The target is a SUKH-3 domain-containing protein from Actinomycetes, with this sequence: MGIFPDEVDRVLREAGWTPGRQVNAEPWLAAFEAEGLLRNPVVSAFLTEFGGLAVNISGPGISRAREPFEFNPMLCLGEGDRFLEWGEEIKKSIFPVGVHDEGRFFLGVDERGELYLVETWVASFGRMPEAMSNLILGVQATVIDNGST

Its binding site spans a helix, several strands and the neighboring loops, and is rich in charged side chains. The starting design is a 70-residue minibinder: MSKPALRKYMRSASMAYHAVRDENRGQRFPEGDIPRLLTAFREILPEAEALGDKEKIRDARRYIALLEAQ

The two are predicted to dock like this:
């Protein structure tokens, strides 16, 4: 049973994904536990299935240009404090999973499967699996405003 | 500046930078935008240093370097 729209499925398969993909996520989980983050079953499953994928897309999207991204948490090394701070601010446990648009933005996933852009602000693509479609098809993430306090 | 005020200013400056970059992808930034954006991050940096906010120090320095390279 396909949980992604046809175009999203095609893009993921071109990047090396297949349903049931399993990679060893332990090195990524351990690296960020060393920076003070806590793993959870949702992020562990996300990295097991999607970790290591590099998606090279471009062109117009639904509400913004489609940008390349990579699910390589190691590209977020040294940024654990950013994810801890934003997690405290928005009341989530956000774990780094990669980068978006050649490193302009970090990517994170929380304990409910919500996918985020993480920078000096945080924006949501929604929850998996729909978040994957929004990321790939070029839907602009919604910036989270916590009242600026 | 307070920590919440600094976060808000940093968010605004970062979003302004990315809006200009998106409008001018593959080209230099317009001459008028560079000083405006630099001013914002150059104001942010000492405030982040005063608060010991390592994350914002890293970000402000990165944005300044990117803008100076324009």
């Amino acid at each position: 049973m396909g949980i992604f729209p046809d175009e999203v499925d095609r893009v993921l398969r071109e990047a090396g994904w297949t349903p049931g993909r399993q990679v060893n996520a332990e090195p990524w989980l351990a690296a960020f536990e060393a920076e003070g983050l806590l793993r959870n079953p949702v992020v562990s499953a996300f990295l097991t299935e999607f970790g290591g994928l590099a998606v090279n897309i471009s062109g117009p999207g639904i509400s913004r240009a489609r940008e390349p991204f990579e699910f390589n948490p190691m590209l977020c090394l040294g940024e654990g404090d950013r994810f801890l701070e934003w997690g405290e601010e928005i009341k989530k446990s956000i774990f780094p999973v990669g980068v978006h648009d050649e490193g302009r933005f970090f990517l994170g996933v929380d304990e409910r499967g919500e996918l985020y852009l993480v920078e000096t602000w945080v924006a949501s693509f929604g929850r998996m699996p729909e978040a994957m479609s929004n990321l790939i098809l070029g839907v602009q993430a919604t910036v989270i405003d916590n009242g600026s306090t | 500046m307070s920590k919440p005020a600094l976060r808000k200013y940093m968010r605004s400056a970062s979003m302004a930078y990315h809006a200009v970059r998106d409008e001018n992808r593959g080209q230099r930034f317009p001459e008028g935008d560079i000083p405006r954006l630099l001013t914002a991050f150059r104001e942010i940096l000492p405030e982040a240093e005063a608060l010991g906010d390592k994350e914002k120090i890293r970000d402000a320095r990165r944005y300044i370097a990117l803008l100076e390279a324009q």

On the target, the helix presents D81, R82, E85, W86 and E89, a loop supplies E119, T120 and W121, and a strand carries R104 and F105. The binder meets this surface mainly through helices 1 and 3. All structures and effects on binding described here come from computation, and none has been measured. Each candidate is built on and compared with the template, the best design up to that point.

The first candidate carries D59P, in binder helix 3. The aspartate forms a salt bridge with target R82 and rests against T120, close to the like charge of E119. The mutation is predicted to be strongly deleterious. No reliable binding mode emerges, plausibly because proline both removes the bridge and disrupts the helix's backbone hydrogen bonding.

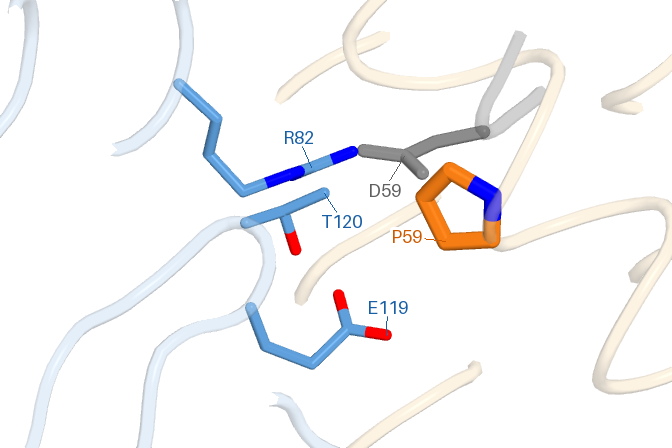
D59P near target R82, E119 and T120, with the old side chain in gray, the new one in orange and target residues in blue. In every panel, a dashed line is a polar contact in that particular model; the text counts only contacts that most of the models share.

D59Q swaps the same aspartate, the partner of target R82, for a neutral amide. This is expected to reduce affinity, and the binder again cannot be placed with confidence. Glutamine is comfortable in helices, so the charge or short reach of aspartate probably matters in its own right.

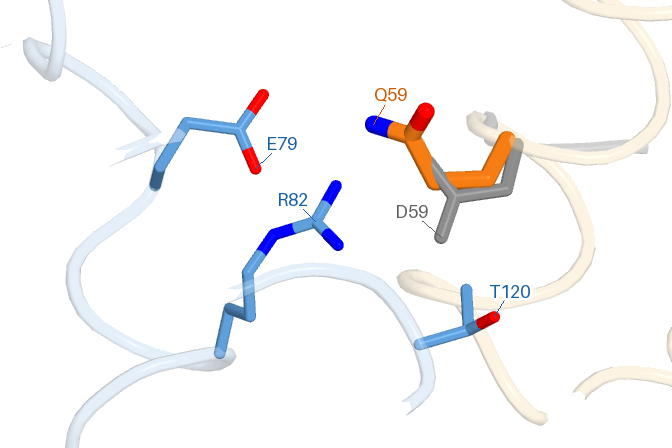
D59Q with target E79, R82 and T120.

One turn along helix 3, R62M replaces an arginine that pairs with target E119. The change is computed to be unfavorable. Methionine keeps a long side chain but cannot make that pair, though without a dependable model of the complex the cause remains uncertain.

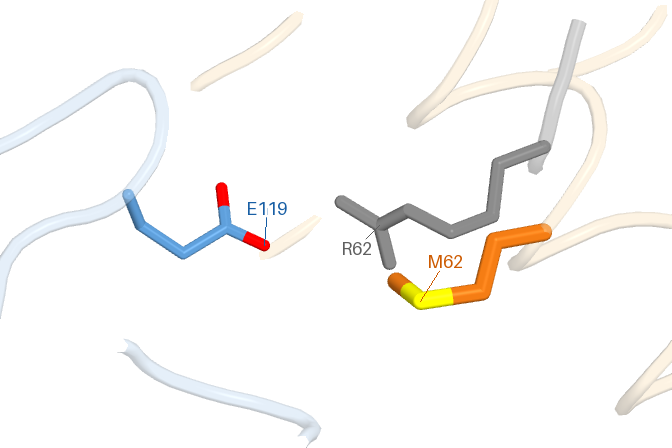
R62M beside target E119.

R62P puts proline in place of the same arginine and its bridge to target E119. It is predicted to diminish binding. The docking is again uncertain, and strain in helix 3 is a reasonable suspect.

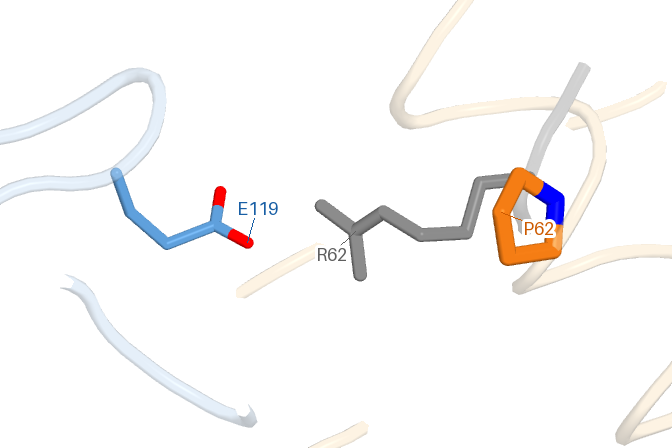
R62P beside target E119.

The next candidate combines R25K and R58K. Binder R25, in a loop, bridges to target E67 and D101, while R58 in helix 3 bridges to target E79 and D81. Together the mutations are expected to reduce affinity, so the starting design remains the template. No convincing complex forms even though both charges are kept, which suggests that arginine's reach or broad guanidinium group helps at one position or both.

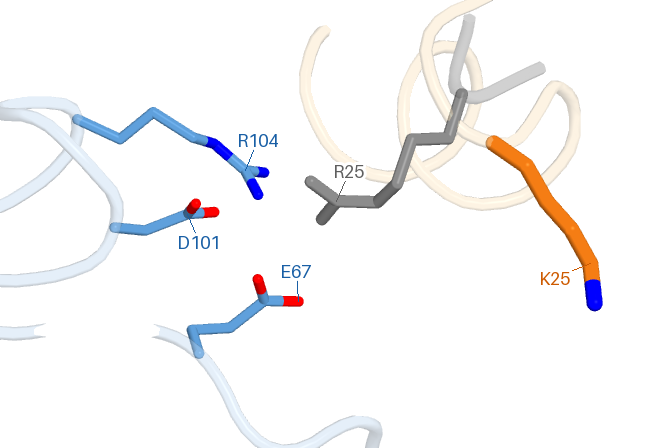
R25K with target E67, D101 and R104, the variant superposed on the earlier design's pose.

E55I alters a helix 3 glutamate that lies against target R82 and pairs with it, but also sits near the negative charge of E85. This mutation is predicted to boost binding greatly, and the candidate becomes the template. Isoleucine nestles against target D81, R82 and E85. Elsewhere, binder M15 gains contact with target V143, and binder R21 loses its bridge to target D101. The likely benefit is relief from repulsion together with nonpolar packing, since even charged residues have hydrocarbon stems that an isoleucine can cover.

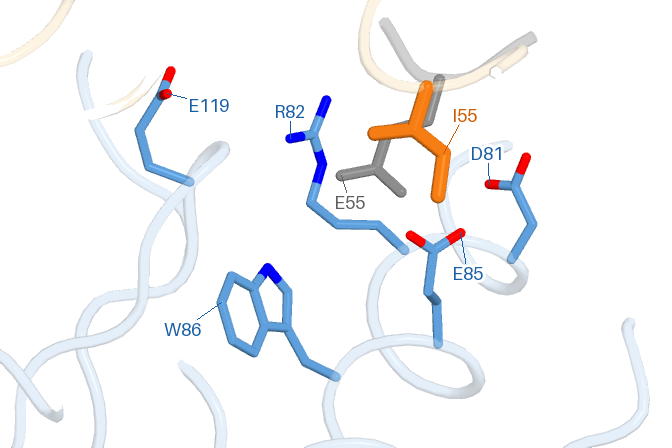
E55I among target D81, R82, E85, W86 and E119.

On this new template, D22L replaces the helix 1 aspartate that forms a salt bridge with target R104. It is computed to be highly unfavorable. Leucine finds no lasting partner and the binder shifts, so that its H18 loses hydrogen bonds to target R104 and its M15 leaves target V143. The aspartate may hold R104 in position for the histidine.

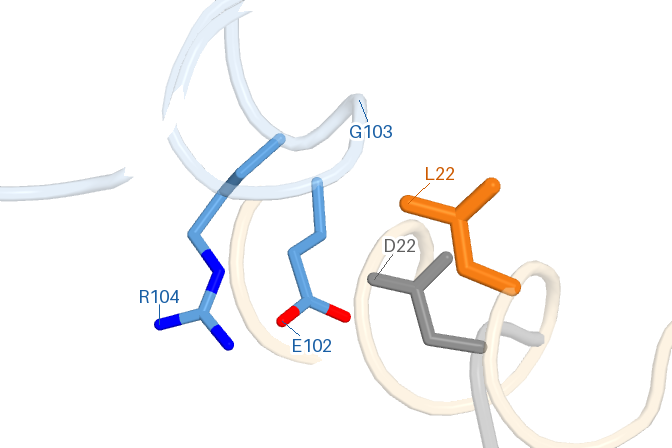
D22L with target E102, G103 and R104, the old binder superposed on the new pose.

M10Q and I55Q come together, changing the helix 1 methionine that touches target T120 and the isoleucine that covers target D81, R82 and E85. The pair is expected to reduce affinity sharply. Binder Q10 still meets T120, while Q55 touches R82 and hydrogen-bonds to E85, and binder S14 gains a hydrogen bond to target E119. The new polar contacts apparently do not repay the loss of nonpolar surface, but the cost cannot be assigned to either mutation alone.

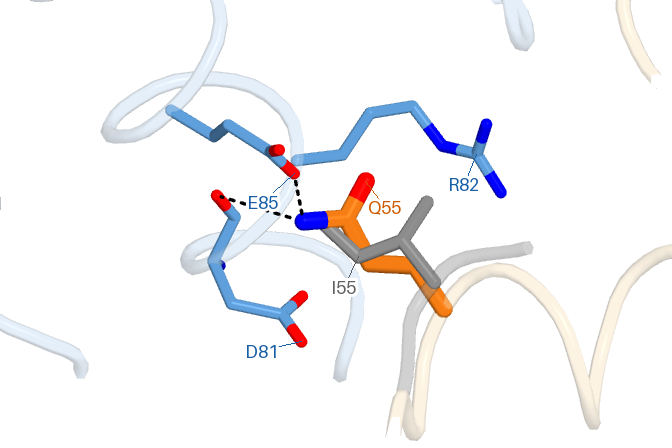
I55Q with target D81, R82 and E85.

D22G with D59T changes two binder aspartates, the partners of target R104 and R82 respectively. This candidate is predicted to be strongly deleterious. Glycine makes no persistent contact, and binder H18 again loses its hydrogen bonds to R104. Threonine hydrogen-bonds to R82 and touches target T120. Giving up both salt bridges probably outweighs gains elsewhere, including a restored bridge from binder R21 to target D101.

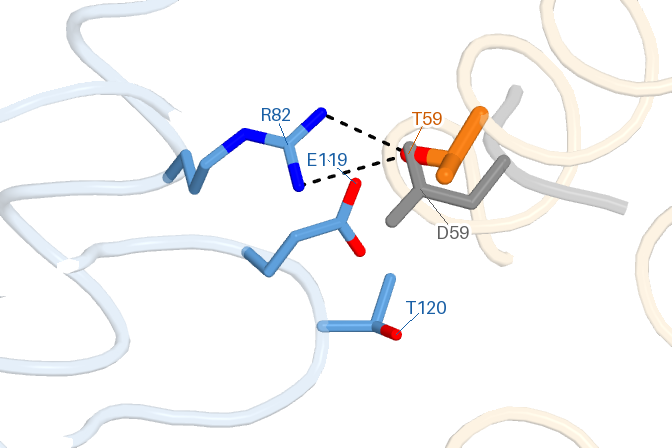
D59T with target R82, E119 and T120.

D22P introduces proline where the binder's aspartate pairs with target R104. It is predicted to diminish binding severely. Proline only grazes R104, and the hydrogen bonds from binder H18 vanish once more. Helix distortion may contribute, but the same losses with leucine, glycine and proline point to the missing carboxylate.

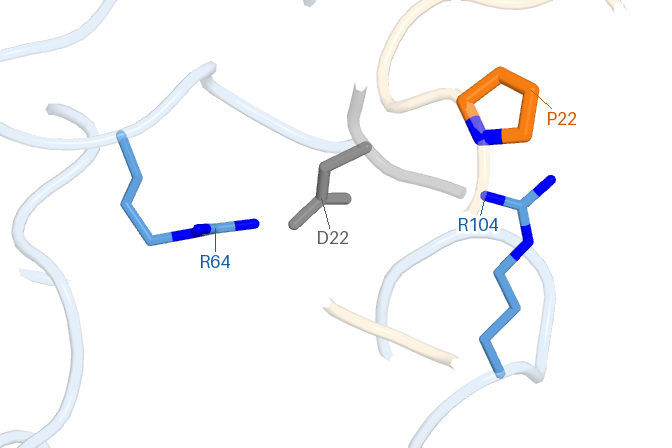
D22P near target R64 and R104.

M10I exchanges the methionine lying against target T120 for a branched side chain. It is expected to enhance affinity, and joins E55I in the template. Isoleucine keeps the T120 contact, while binder S14 moves its hydrogen bond from target W121 to T120. In helix 3, D59 now touches T120 and R58 leans on target E79. A shorter, less flexible side chain may let both helices settle more closely around this loop.

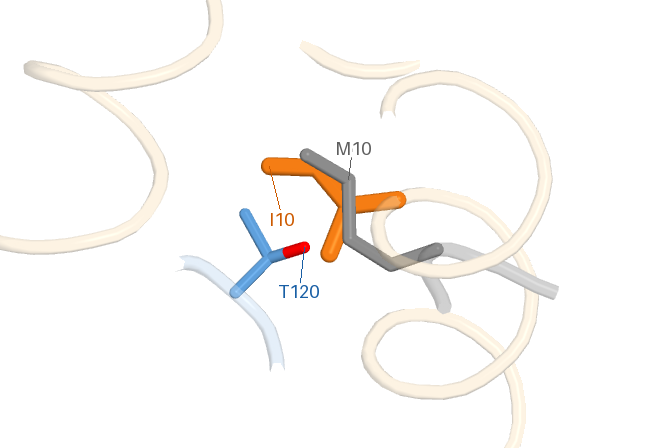
M10I against target T120.

I55F puts an aromatic ring where isoleucine contacts target D81, R82 and E85. The result is computed to be unfavorable. Phenylalanine touches the same residues, so the contacts do not explain the difference; perhaps the larger, flat ring fits their stems less well.

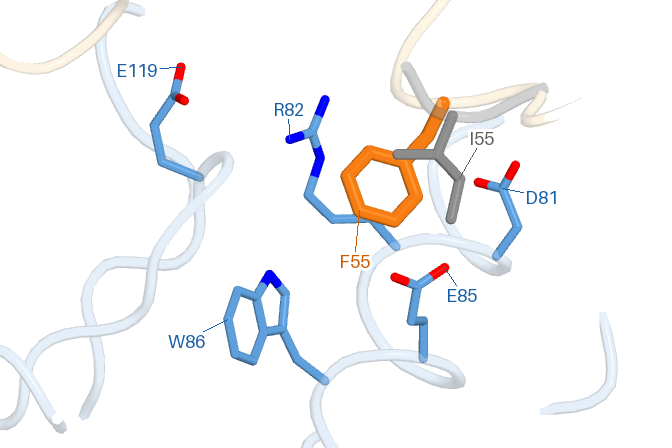
I55F among target D81, R82, E85, W86 and E119.

R25N is then paired with D59H, affecting the binder loop's bridges to target E67 and D101 and the helix 3 bridge to target R82. The combination is expected to reduce affinity greatly, and it yields no trustworthy bound arrangement. The two effects cannot be separated, although the result agrees with the other replacements of D59.

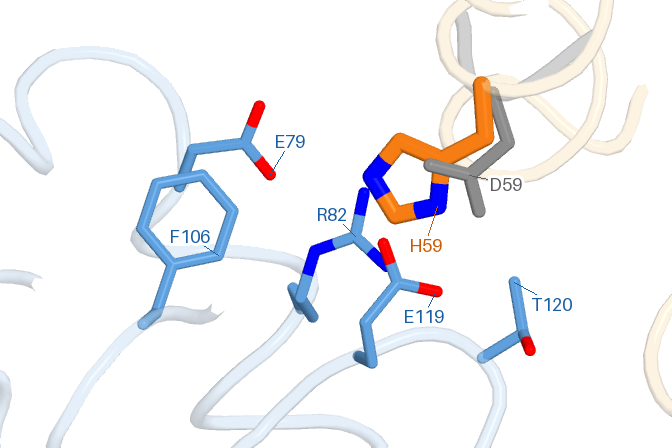
D59H with target E79, R82, F106, E119 and T120, the variant superposed on the earlier design's pose.

R25H and R62Y replace two binder arginines. R25 pairs with target E67 and D101 near the positive R104, and R62 pairs with target E119 near the positive R82. This candidate is predicted to be neutral, and the template is unchanged. Histidine has no stable contact, tyrosine just brushes target G103, and binder S14 gains packing against target T120. These salt bridges seem dispensable in this setting, possibly because removing the arginines also relieves repulsion.

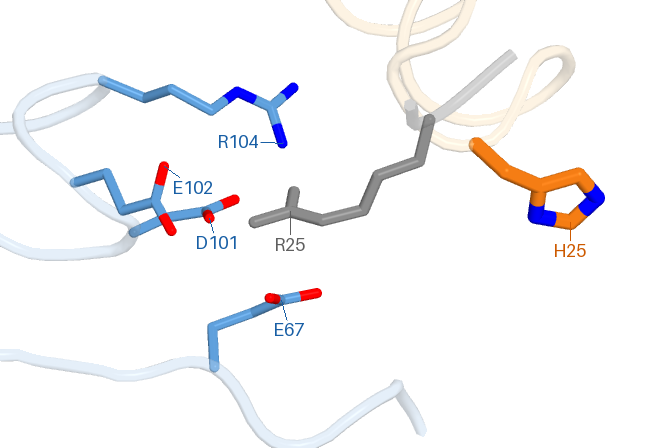
R25H with target E67, D101, E102 and R104.

S14D adds a charge at the helix 1 serine that hydrogen-bonds to target T120. It is computed to be highly unfavorable. Aspartate keeps that bond but lies close to target E119, while binder R11 loses its bridge to target D145 and binder D59 leaves T120. Repulsion between the neighboring carboxylates is the likely cause.

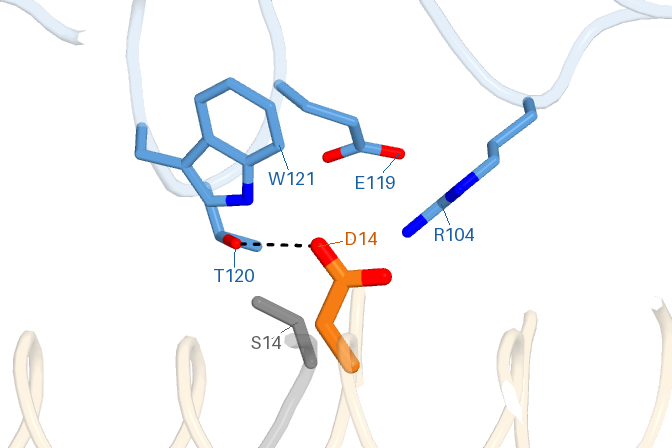
S14D with target R104, E119, T120 and W121.

R7L changes a helix 1 arginine that, in the current template, pairs with target E89 and hydrogen-bonds to the backbone of T149. The mutation is predicted to diminish binding. Leucine makes only glancing contact with target T120, which presumably cannot make up for those polar interactions.

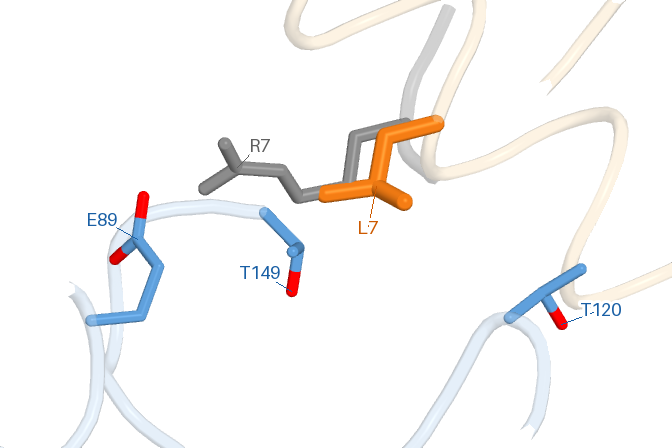
R7L with target E89, T120 and T149.

R7K with R11A alters that same partner of target E89, along with the arginine a turn away that lies on target W121 and bridges to D145. The pair is predicted to be beneficial, and both mutations are kept. Lysine bridges to both E89 and D145 and rests against target W86 and G147, while alanine fits against W121 and N146. The smaller residue may make room for lysine to take over D145, though neither mutation is tested alone.

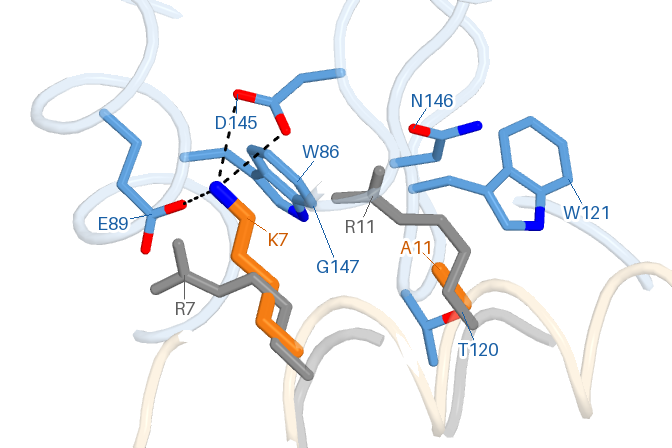
R7K and R11A with target W86, E89, T120, W121, D145, N146 and G147.

The best design overall carries R7K, M10I, R11A and E55I. Its interface is modelled with confidence, and it is predicted to bind far better than the starting design. Its sequence is: MSKPALKKYIASASMAYHAVRDENRGQRFPEGDIPRLLTAFREILPEAEALGDKIKIRDARRYIALLEAQ

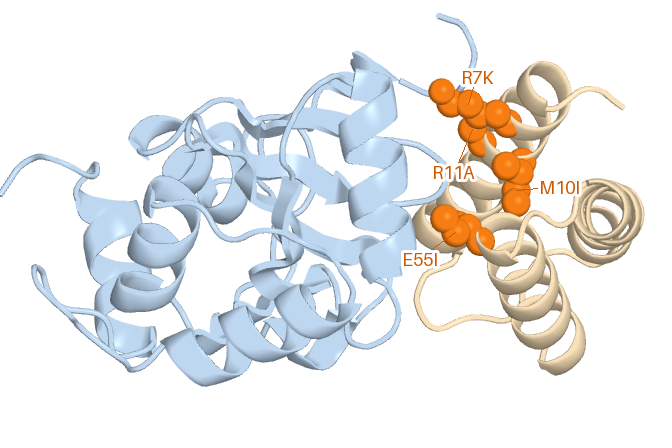
The final complex, with the target in pale blue, the binder in pale orange and side chains that differ from the start as orange spheres.

Against this target, the predictions favor compact nonpolar contacts combined with well-placed charges. The binder does best with aspartates at 22 and 59, the first pairing with target R104 and R64 and apparently supporting binder H18, the second pairing with target R82. Isoleucine suits position 55, over the stems of target D81, R82 and E85, and position 10, against target T120. Position 14 favors a small, neutral hydrogen-bonding residue such as serine. Position 7 favors a positive charge facing target E89, best supplied by lysine with alanine at 11 against target W121.

The binder's arginines at 25, 58 and 62 meet acidic target residues and are reasonable to keep, although 25 and 62 tolerate a joint change to histidine and tyrosine. The predictions argue against prolines in the contacting helices, loss of either anchoring aspartate, acidic residues at 14 or 55, a bulky ring at 55, and glutamines at 10 and 55 together.